# Mutating a minibinder against Zymomonas FtsE

The target is the cell division ATP-binding protein FtsE from Zymomonas.

Target sequence: MSAIVQFDHVHFAYNAGADILSDLNLTFEPGQFYFVTGASGAGKTSLLKMIYMALRPYRGSVRIFGEDVMTLPERYIPSLRQRIGIVFQDFRLVPELNVFDNIALPLRLDRRKENFIHSTVGRILVQIDLPDKAFHFPETLSGGEQQRIAIARALIRRPEILVADEPTGNIDDGLAASILHLLSALSKRGMTVIMATHDLHLLDRVPHAKHIRLGTKGNLESVALLDQWSPLK

Starting binder: MTEEELLSKFGEIFYMLQKNYGLTSKELKKLSEKEQREILEDIGKQKYGDDKEKRAEHRIVMEKFLEHIKQR

Co-folded model of the target and the binder:
Amino acid sequence: MSAIVQFDHVHFAYNAGADILSDLNLTFEPGQFYFVTGASGAGKTSLLKMIYMALRPYRGSVRIFGEDVMTLPERYIPSLRQRIGIVFQDFRLVPELNVFDNIALPLRLDRRKENFIHSTVGRILVQIDLPDKAFHFPETLSGGEQQRIAIARALIRRPEILVADEPTGNIDDGLAASILHLLSALSKRGMTVIMATHDLHLLDRVPHAKHIRLGTKGNLESVALLDQWSPLK
Amino acid sequence: MTEEELLSKFGEIFYMLQKNYGLTSKELKKLSEKEQREILEDIGKQKYGDDKEKRAEHRIVMEKFLEHIKQR
């Protein structure tokens, strides 16, 4: 029942006087699948960035893994970030690196030994059905292959939270269903999955998921009326 | 430092920009040169802490990285 992510009275704006989030109160439970929806500009991406600690609110607090990230000394932030994986709509693979080296990036930043990296990347390549692609470069791959590699990179540290920002937005419907099945399976195995999307048809594919809707208003933003426990219908 | 080693270091910087700052290289280029250097120096701090030798090496990589993204 304890929250894995908690927003308390969060306010955020990119520009002074133009709040995107106003007095946001939200709680995310561990092991659940969440859809975060709302119009373009409603703050979905900003909310996700606060979860993976790439943005800070100007007021309120964010707790992640029970830690108040607004007051936590900076030296502790990297250990929290290691427990969060991120998947982007545009894959964001590094085109200068091959598949193996893209997937290995989080482990190299952790300064893991090369034999551990080699075995771990090899295993996840098999799991995503791309064992023969290790030395290929992103430009030679389909969008579906690139998204599987981005997911593998996000998962290789074995995170507790996976944040996905429009992960199906640049792939066809058949592959989108495959990605959703993978993300749903991860949540059923105990990972907390938080997925932003504008495509409400996807909600039907994960019927056990919880739905968070963000509302928008001009330069002054209101908190969405629904909390994380809102019924889908 | 070999070209392969340098590209690996660039990959680490690209990934940390995305993960820790939510920034692409295109978005980084839109910031002032002062802001760009502040972010890249902070990346070095996160990677290497107070290790003076590694931080000095990172600053060399930083300058090459900035040149690289201008051409990209």

All structures and binding effects here are computed estimates, and only experiments could confirm them.

## Glutamine in place of Phe14, arginine in place of Asn20 and Lys47

The binder's Phe14, in helix 1, rests on target Val94. Its Asn20 lies against target Arg81, and its Lys47, in helix 3, against target Leu109.

Predicted affinity rises, and this mutant becomes the baseline. Gln14 keeps the Val94 contact and adds a hydrogen bond to target Glu96, a plausible source of the gain. Both arginines preserve the old packing, despite sitting near positive charges on target Arg81 and Arg111.

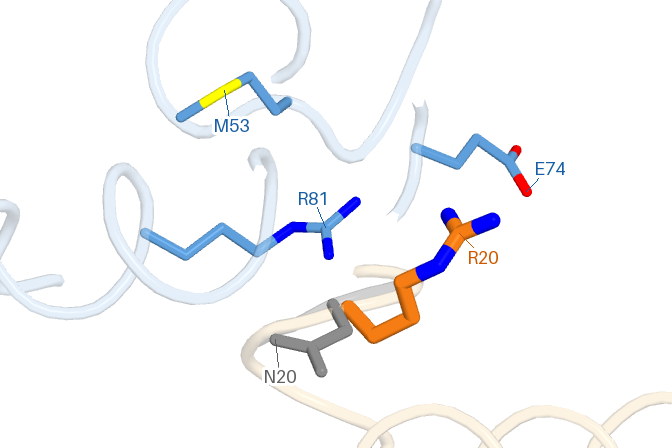
Arginine in place of Asn20 near target Met53, Glu74 and Arg81, with the old side chain gray, the new one orange and the target blue. These views use one predicted model apiece and draw its polar contacts as dashes; a bond that most other predictions lack is treated as absent in the text.

## Leucine in place of Arg20 and Tyr48, arginine in place of Gln46

Binder Arg20 leans on target Arg81. In helix 3, Gln46 only grazes target Pro78 and Arg81, and Tyr48 brushes target Arg111.

The mutant is far less likely to bind, by the model, and has no reliable pose. Arg46 may crowd more positive charge against Arg81, but there are no contacts to check.

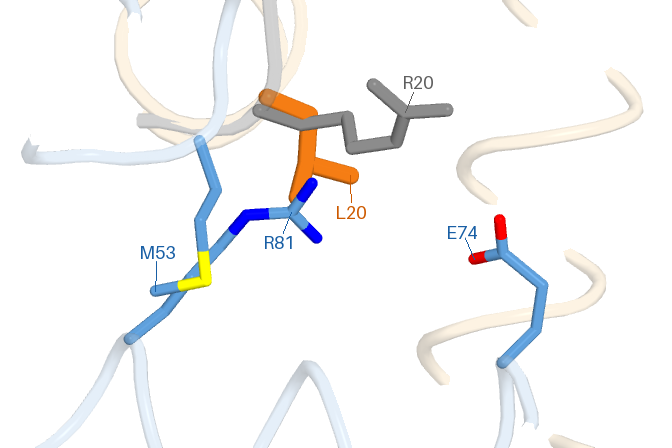
Leucine in place of Arg20, with target Met53, Glu74 and Arg81.

## Alanine in place of Gln18, glutamate in place of Lys19

Binder Gln18 touches target Phe88 and Arg92, with hydrogen bonds to the Arg92 backbone and target Arg153. Lys19 lies on target Ile86 and bonds to the backbone of target Arg81 and Ile84.

This pair comes out ahead in the prediction and joins the baseline. Ala18 retains only Phe88, while Glu19 stays on Ile86 and forms a salt bridge with target Arg157. An acid suits this arginine-rich patch, which may outweigh the lost hydrogen bonds.

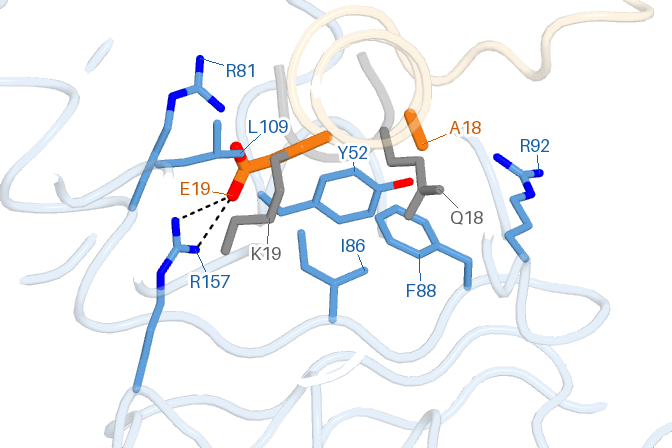
Glutamate in place of Lys19 and alanine in place of Gln18, with target Arg81, Ile86, Phe88, Arg92 and Arg157.

## Glutamine in place of Gly11, aspartate in place of Gln14, methionine in place of Leu23

Binder Gly11 lightly touches target Val94, Leu97 and Leu105. Gln14 bonds to target Glu96, and Leu23, in the loop after helix 1, skims target Arg92.

Predicted binding is much weaker, with no dependable placement. Gln11 may not fit against those hydrophobic residues, and Asp14 could repel Glu96.

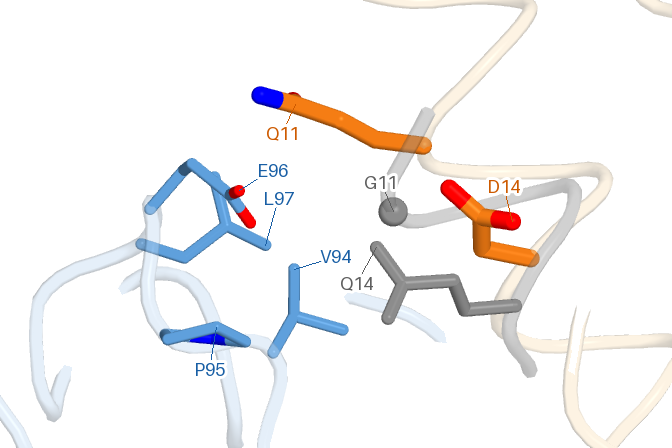
Glutamine in place of Gly11 and aspartate in place of Gln14, with target Val94, Pro95, Glu96 and Leu97.

## Arginine in place of Gly11, methionine in place of Ala18 and Gln46

Binder Gly11 sits by target Val94, Leu97 and Leu105, and Ala18 on target Phe88. Gln46 has only faint contact with target Glu74 and Arg111.

Predicted affinity falls sharply, and the binder shifts. Arg11 reaches target Leu97 and forms a salt bridge with target Asp101, Met18 moves to target Arg92 and Val94, and Met46 meets target Arg81. However, Gln14 loses target Glu96 and Glu19 loses target Arg157. The added bulk probably pushes helix 1 out of position.

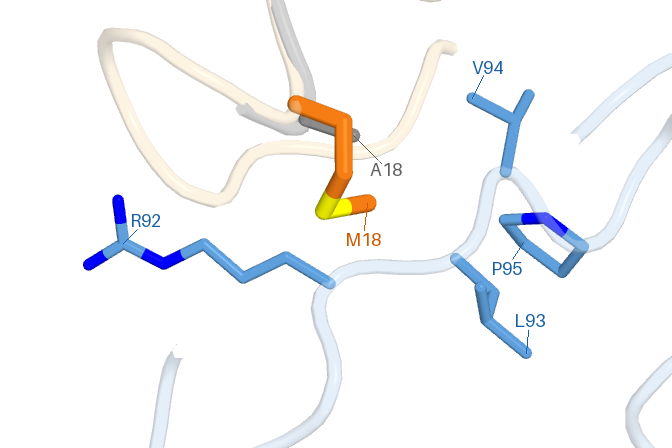
Methionine in place of Ala18 near target Arg92, Leu93, Val94 and Pro95, with the old binder laid onto the new pose.

## Isoleucine in place of Leu7, glutamate in place of Tyr21

Near opposite ends of binder helix 1, Leu7 rests on target Glu96 and Tyr21 just reaches target Ala54.

The model rates this mutant more likely to bind, so both mutations are carried forward. Ile7 and Glu21 touch the same partners as before, leaving the gain unexplained by contacts.

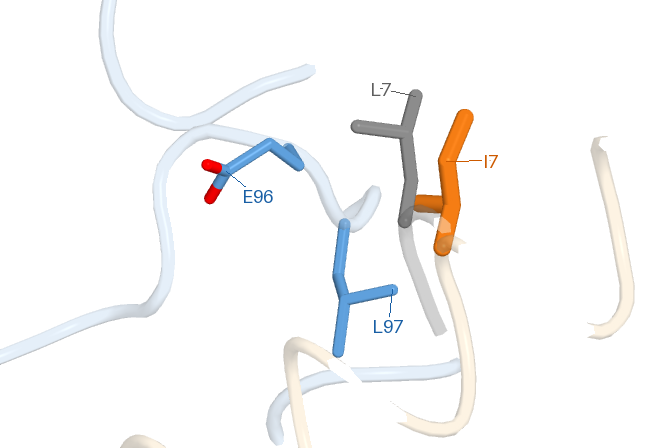
Isoleucine in place of Leu7, with target Glu96 and Leu97.

## Glutamate in place of Arg20, phenylalanine in place of Arg72

Binder Arg20 lies against target Arg81 despite their matching charges. The C-terminal Arg72 makes a salt bridge with target Glu96.

The mutant comes out far behind in the prediction. Glu20 touches Arg81 without forming a salt bridge, and Phe72 finds no lasting partner. Gln14 also loses its bond to Glu96, so a loosened grip on that acid may be responsible.

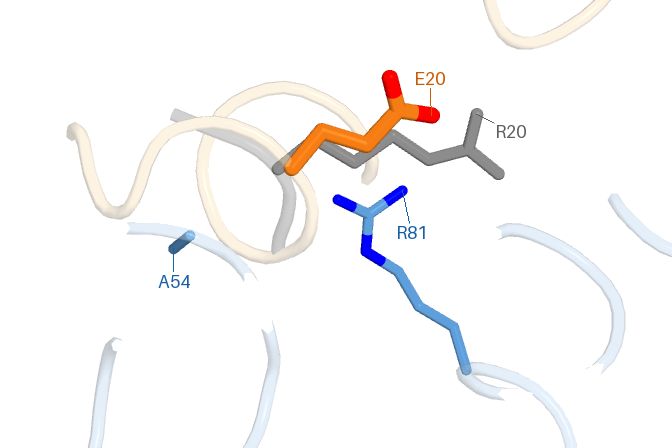
Glutamate in place of Arg20, with target Ala54 and Arg81.

## Leucine in place of Ile7, valine in place of Glu12, lysine in place of Arg47

Binder Ile7 contacts target Glu96, and Glu12 contacts target Leu109. Arg47 also covers Leu109, hydrogen bonding to the backbone of target Arg108 and through its own backbone to target Arg111.

Predicted binding is weaker. Leu7 and Val12 keep their partners, but Lys47 hardly engages the target, and the Gln14 bond to Glu96 disappears. Arginine's longer reach and extra hydrogen bond donors may matter at 47.

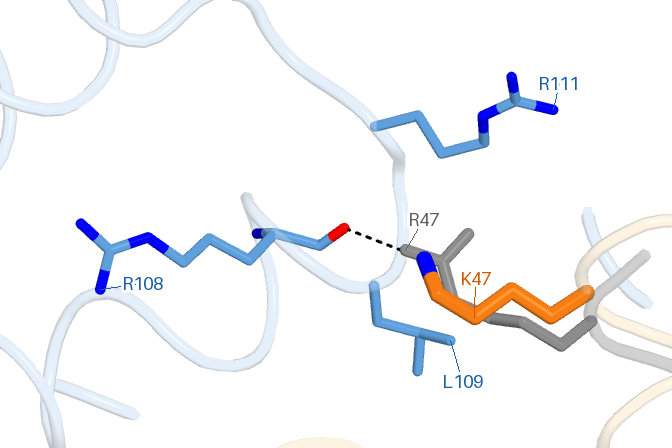
Lysine in place of Arg47, with target Arg108, Leu109 and Arg111.

## Phenylalanine in place of Ile7, alanine in place of Glu19

Binder Ile7 sits on target Glu96. Glu19 nestles against target Arg81 and Ile86 and pairs with target Arg157.

Here predicted affinity falls. Phe7 still meets Glu96, but Ala19 makes only glancing contacts, and binder Tyr15 comes off target Pro106. The missing salt bridge is a likely cost, especially as binder Arg20 now sits near the positive Arg157.

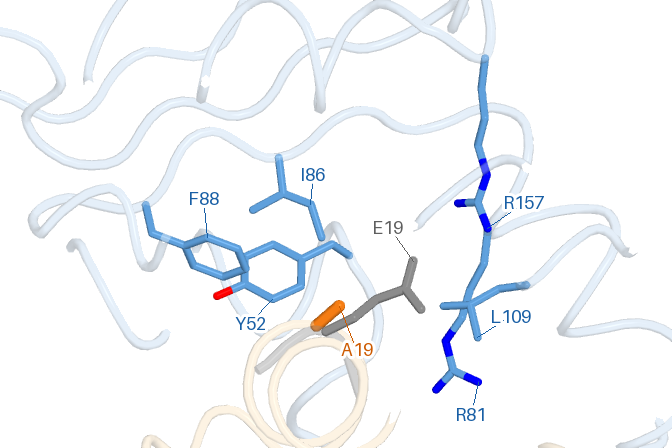
Alanine in place of Glu19, with target Arg81, Ile86, Phe88 and Arg157.

## Phenylalanine in place of Met16, aspartate in place of Ala18, glutamate in place of Gly22

Binder Met16 lies on target Leu109 and Ala18 on target Phe88. Gly22, just past helix 1, makes a backbone hydrogen bond to target Lys49.

By the model, binding becomes much less likely. Phe16 keeps Leu109 and Asp18 touches Phe88 and target Arg92, but Glu22 has no stable contact and binder Tyr15 leaves Phe88. A charge may sit poorly against that ring, and the loop may need glycine's flexibility.

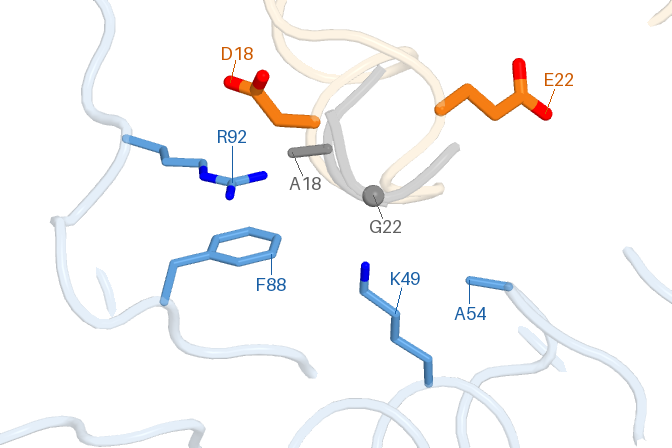
Aspartate in place of Ala18 and glutamate in place of Gly22, with target Lys49, Ala54, Phe88 and Arg92.

## Asparagine in place of Gly11, alanine in place of Gly22, glutamine in place of His68

Binder Gly11 faces target Val94, Leu97 and Leu105, while Gly22 bonds to target Lys49. His68, in helix 4, touches and hydrogen bonds to target Glu96.

The prediction puts this mutant far behind and yields no trustworthy complex. A third replacement for Gly11 thus accompanies a large drop, suggesting little room there, though the other mutations could contribute.

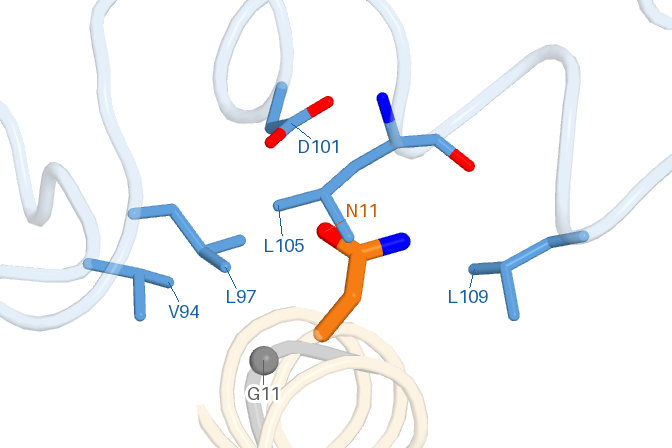
Asparagine in place of Gly11, laid onto the baseline pose near target Val94, Leu97, Asp101 and Leu105.

## Phenylalanine in place of Gln14, lysine in place of Glu19, asparagine in place of Arg20

These mutations restore three starting residues. Binder Gln14 currently bonds to target Glu96, Glu19 pairs with target Arg157, and Arg20 rests on target Arg81.

Predicted binding weakens. Phe14 keeps only target Val94. Lys19 regains bonds to the target backbone but brings a like charge close to Arg157, and Asn20 bonds through its backbone to Arg81. Those bonds apparently cannot make up for losing the polar pairings at 14 and 19.

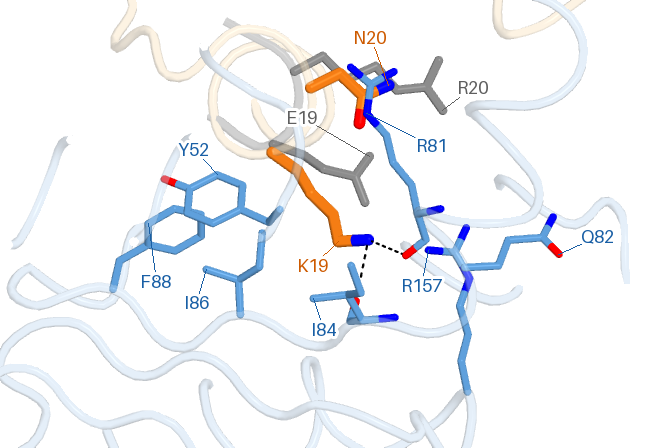
Lysine in place of Glu19 and asparagine in place of Arg20, with target Arg81, Ile84, Ile86 and Arg157.

## Methionine in place of Gly22, tryptophan in place of Arg47

Binder Gly22 bonds to target Lys49, and Arg47 engages target Arg108, Leu109 and Arg111.

A steep fall in predicted affinity follows. Met22 lies against Lys49 and target Phe88, while binder Tyr15 and Ala18 both lose that ring. Trp47 keeps Leu109 without the hydrogen bonds. The bulkier residues seem to displace more useful contacts than they add.

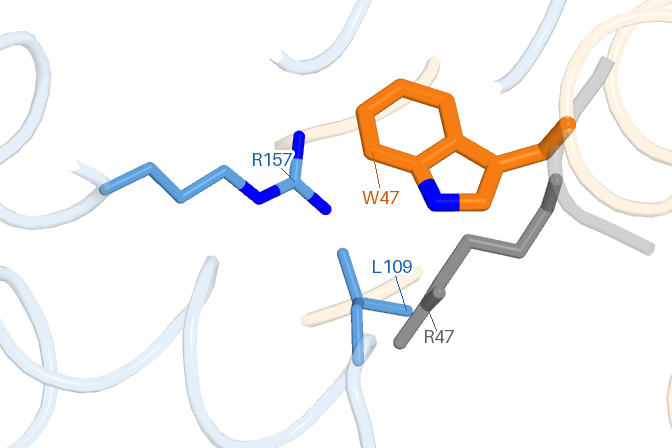
Tryptophan in place of Arg47 near target Leu109 and Arg157, with the old binder laid onto the new pose.

## Leucine in place of Gln14, arginine in place of Ala18

Binder Gln14 spans target Val94 and Glu96. One helical turn along, Ala18 touches target Phe88.

This mutant is much less likely to bind, by the model, which cannot settle on a pose. Leucine cannot hydrogen bond to Glu96, and Arg18 would probably bring bulk and positive charge near target Arg92 and Arg153.

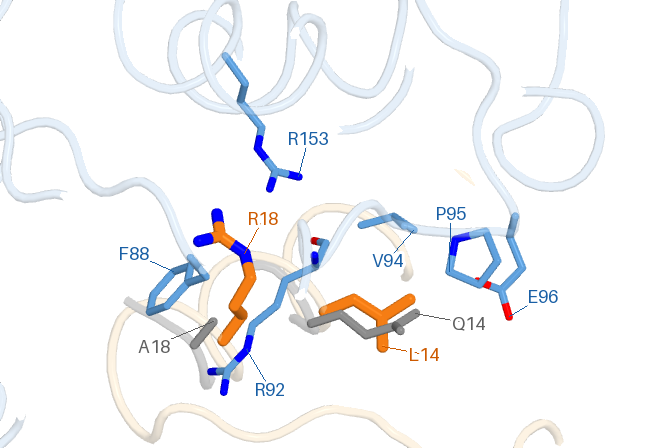
Arginine in place of Ala18 and leucine in place of Gln14, with target Phe88, Arg92, Val94, Glu96 and Arg153.

## Leucine in place of Gln14, serine in place of Arg72

Both old binder residues hold target Glu96, Gln14 by a hydrogen bond and Arg72 by a salt bridge.

The mutant comes out behind in the prediction. Leu14 stays on target Val94, Ser72 has no consistent contact, and binder His68 loses its packing on Glu96, so a weaker hold on that acid is the likely reason. Since Leu14 permits a pose here, Arg18 probably drove the previous, larger drop.

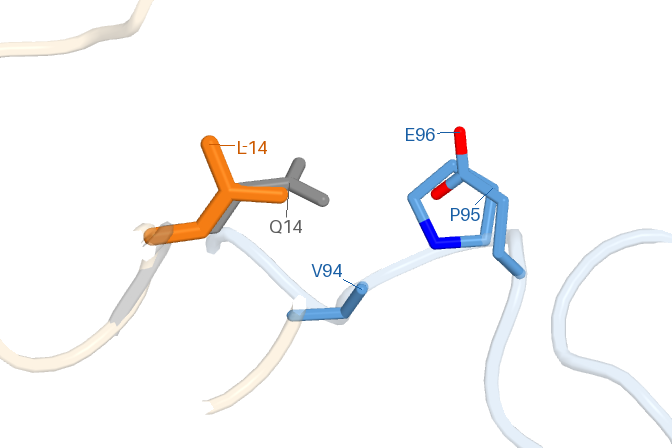
Leucine in place of Gln14, with target Val94, Pro95 and Glu96.

## Aspartate in place of Glu12, glycine in place of Arg47

Binder Glu12 and Arg47 both rest on target Leu109, and Arg47 also bonds to target Arg108 and Arg111.

Predicted binding is far weaker. Asp12 keeps Leu109, but Gly47 merely brushes Arg111, and binder Tyr15 loses target Phe88. A new salt bridge from binder Lys45 to target Glu74 does not compensate. Glycine removes the side chain's contacts and may also destabilize helix 3.

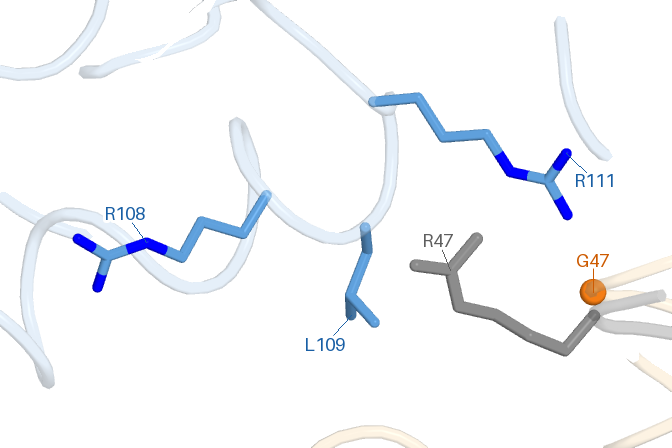
Glycine in place of Arg47, with target Arg108, Leu109 and Arg111.

## What FtsE wants from a binder

The best design is the sixth mutant, carrying Ile7, Gln14, Ala18, Glu19, Arg20, Glu21 and Arg47. Its predicted binding is far stronger than the starting binder's, and its interface is confidently modelled.

Final binder: MTEEELISKFGEIQYMLAEREGLTSKELKKLSEKEQREILEDIGKQRYGDDKEKRAEHRIVMEKFLEHIKQR

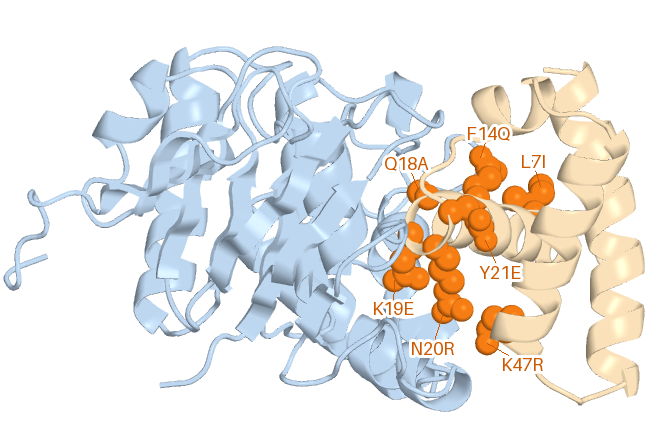
The whole final complex, with the target pale blue, the binder pale orange and side chains that differ from the start as orange spheres.

Helix 1 carries most of the interface. Its aromatic Tyr15, never mutated, lies against target Phe88, Leu105, Pro106, Leu109 and Arg153, with binder Glu12 and Met16 also covering Leu109. Around this core, the predictions favor an acid at 19 for target Arg157 and arginine at 47 for target Arg108, Leu109 and Arg111. They also favor surrounding target Glu96 with hydrogen bond donors and positive charge, as binder Gln14, His68 and Arg72 do.

Small residues fare best at three binder positions: glycine at 11 and 22, and alanine at 18. The predictions argue against bulk or charge there, against lysine at 19, and against stripping Glu96 of its partners. Every mutant combines several mutations, so each preference is an inference.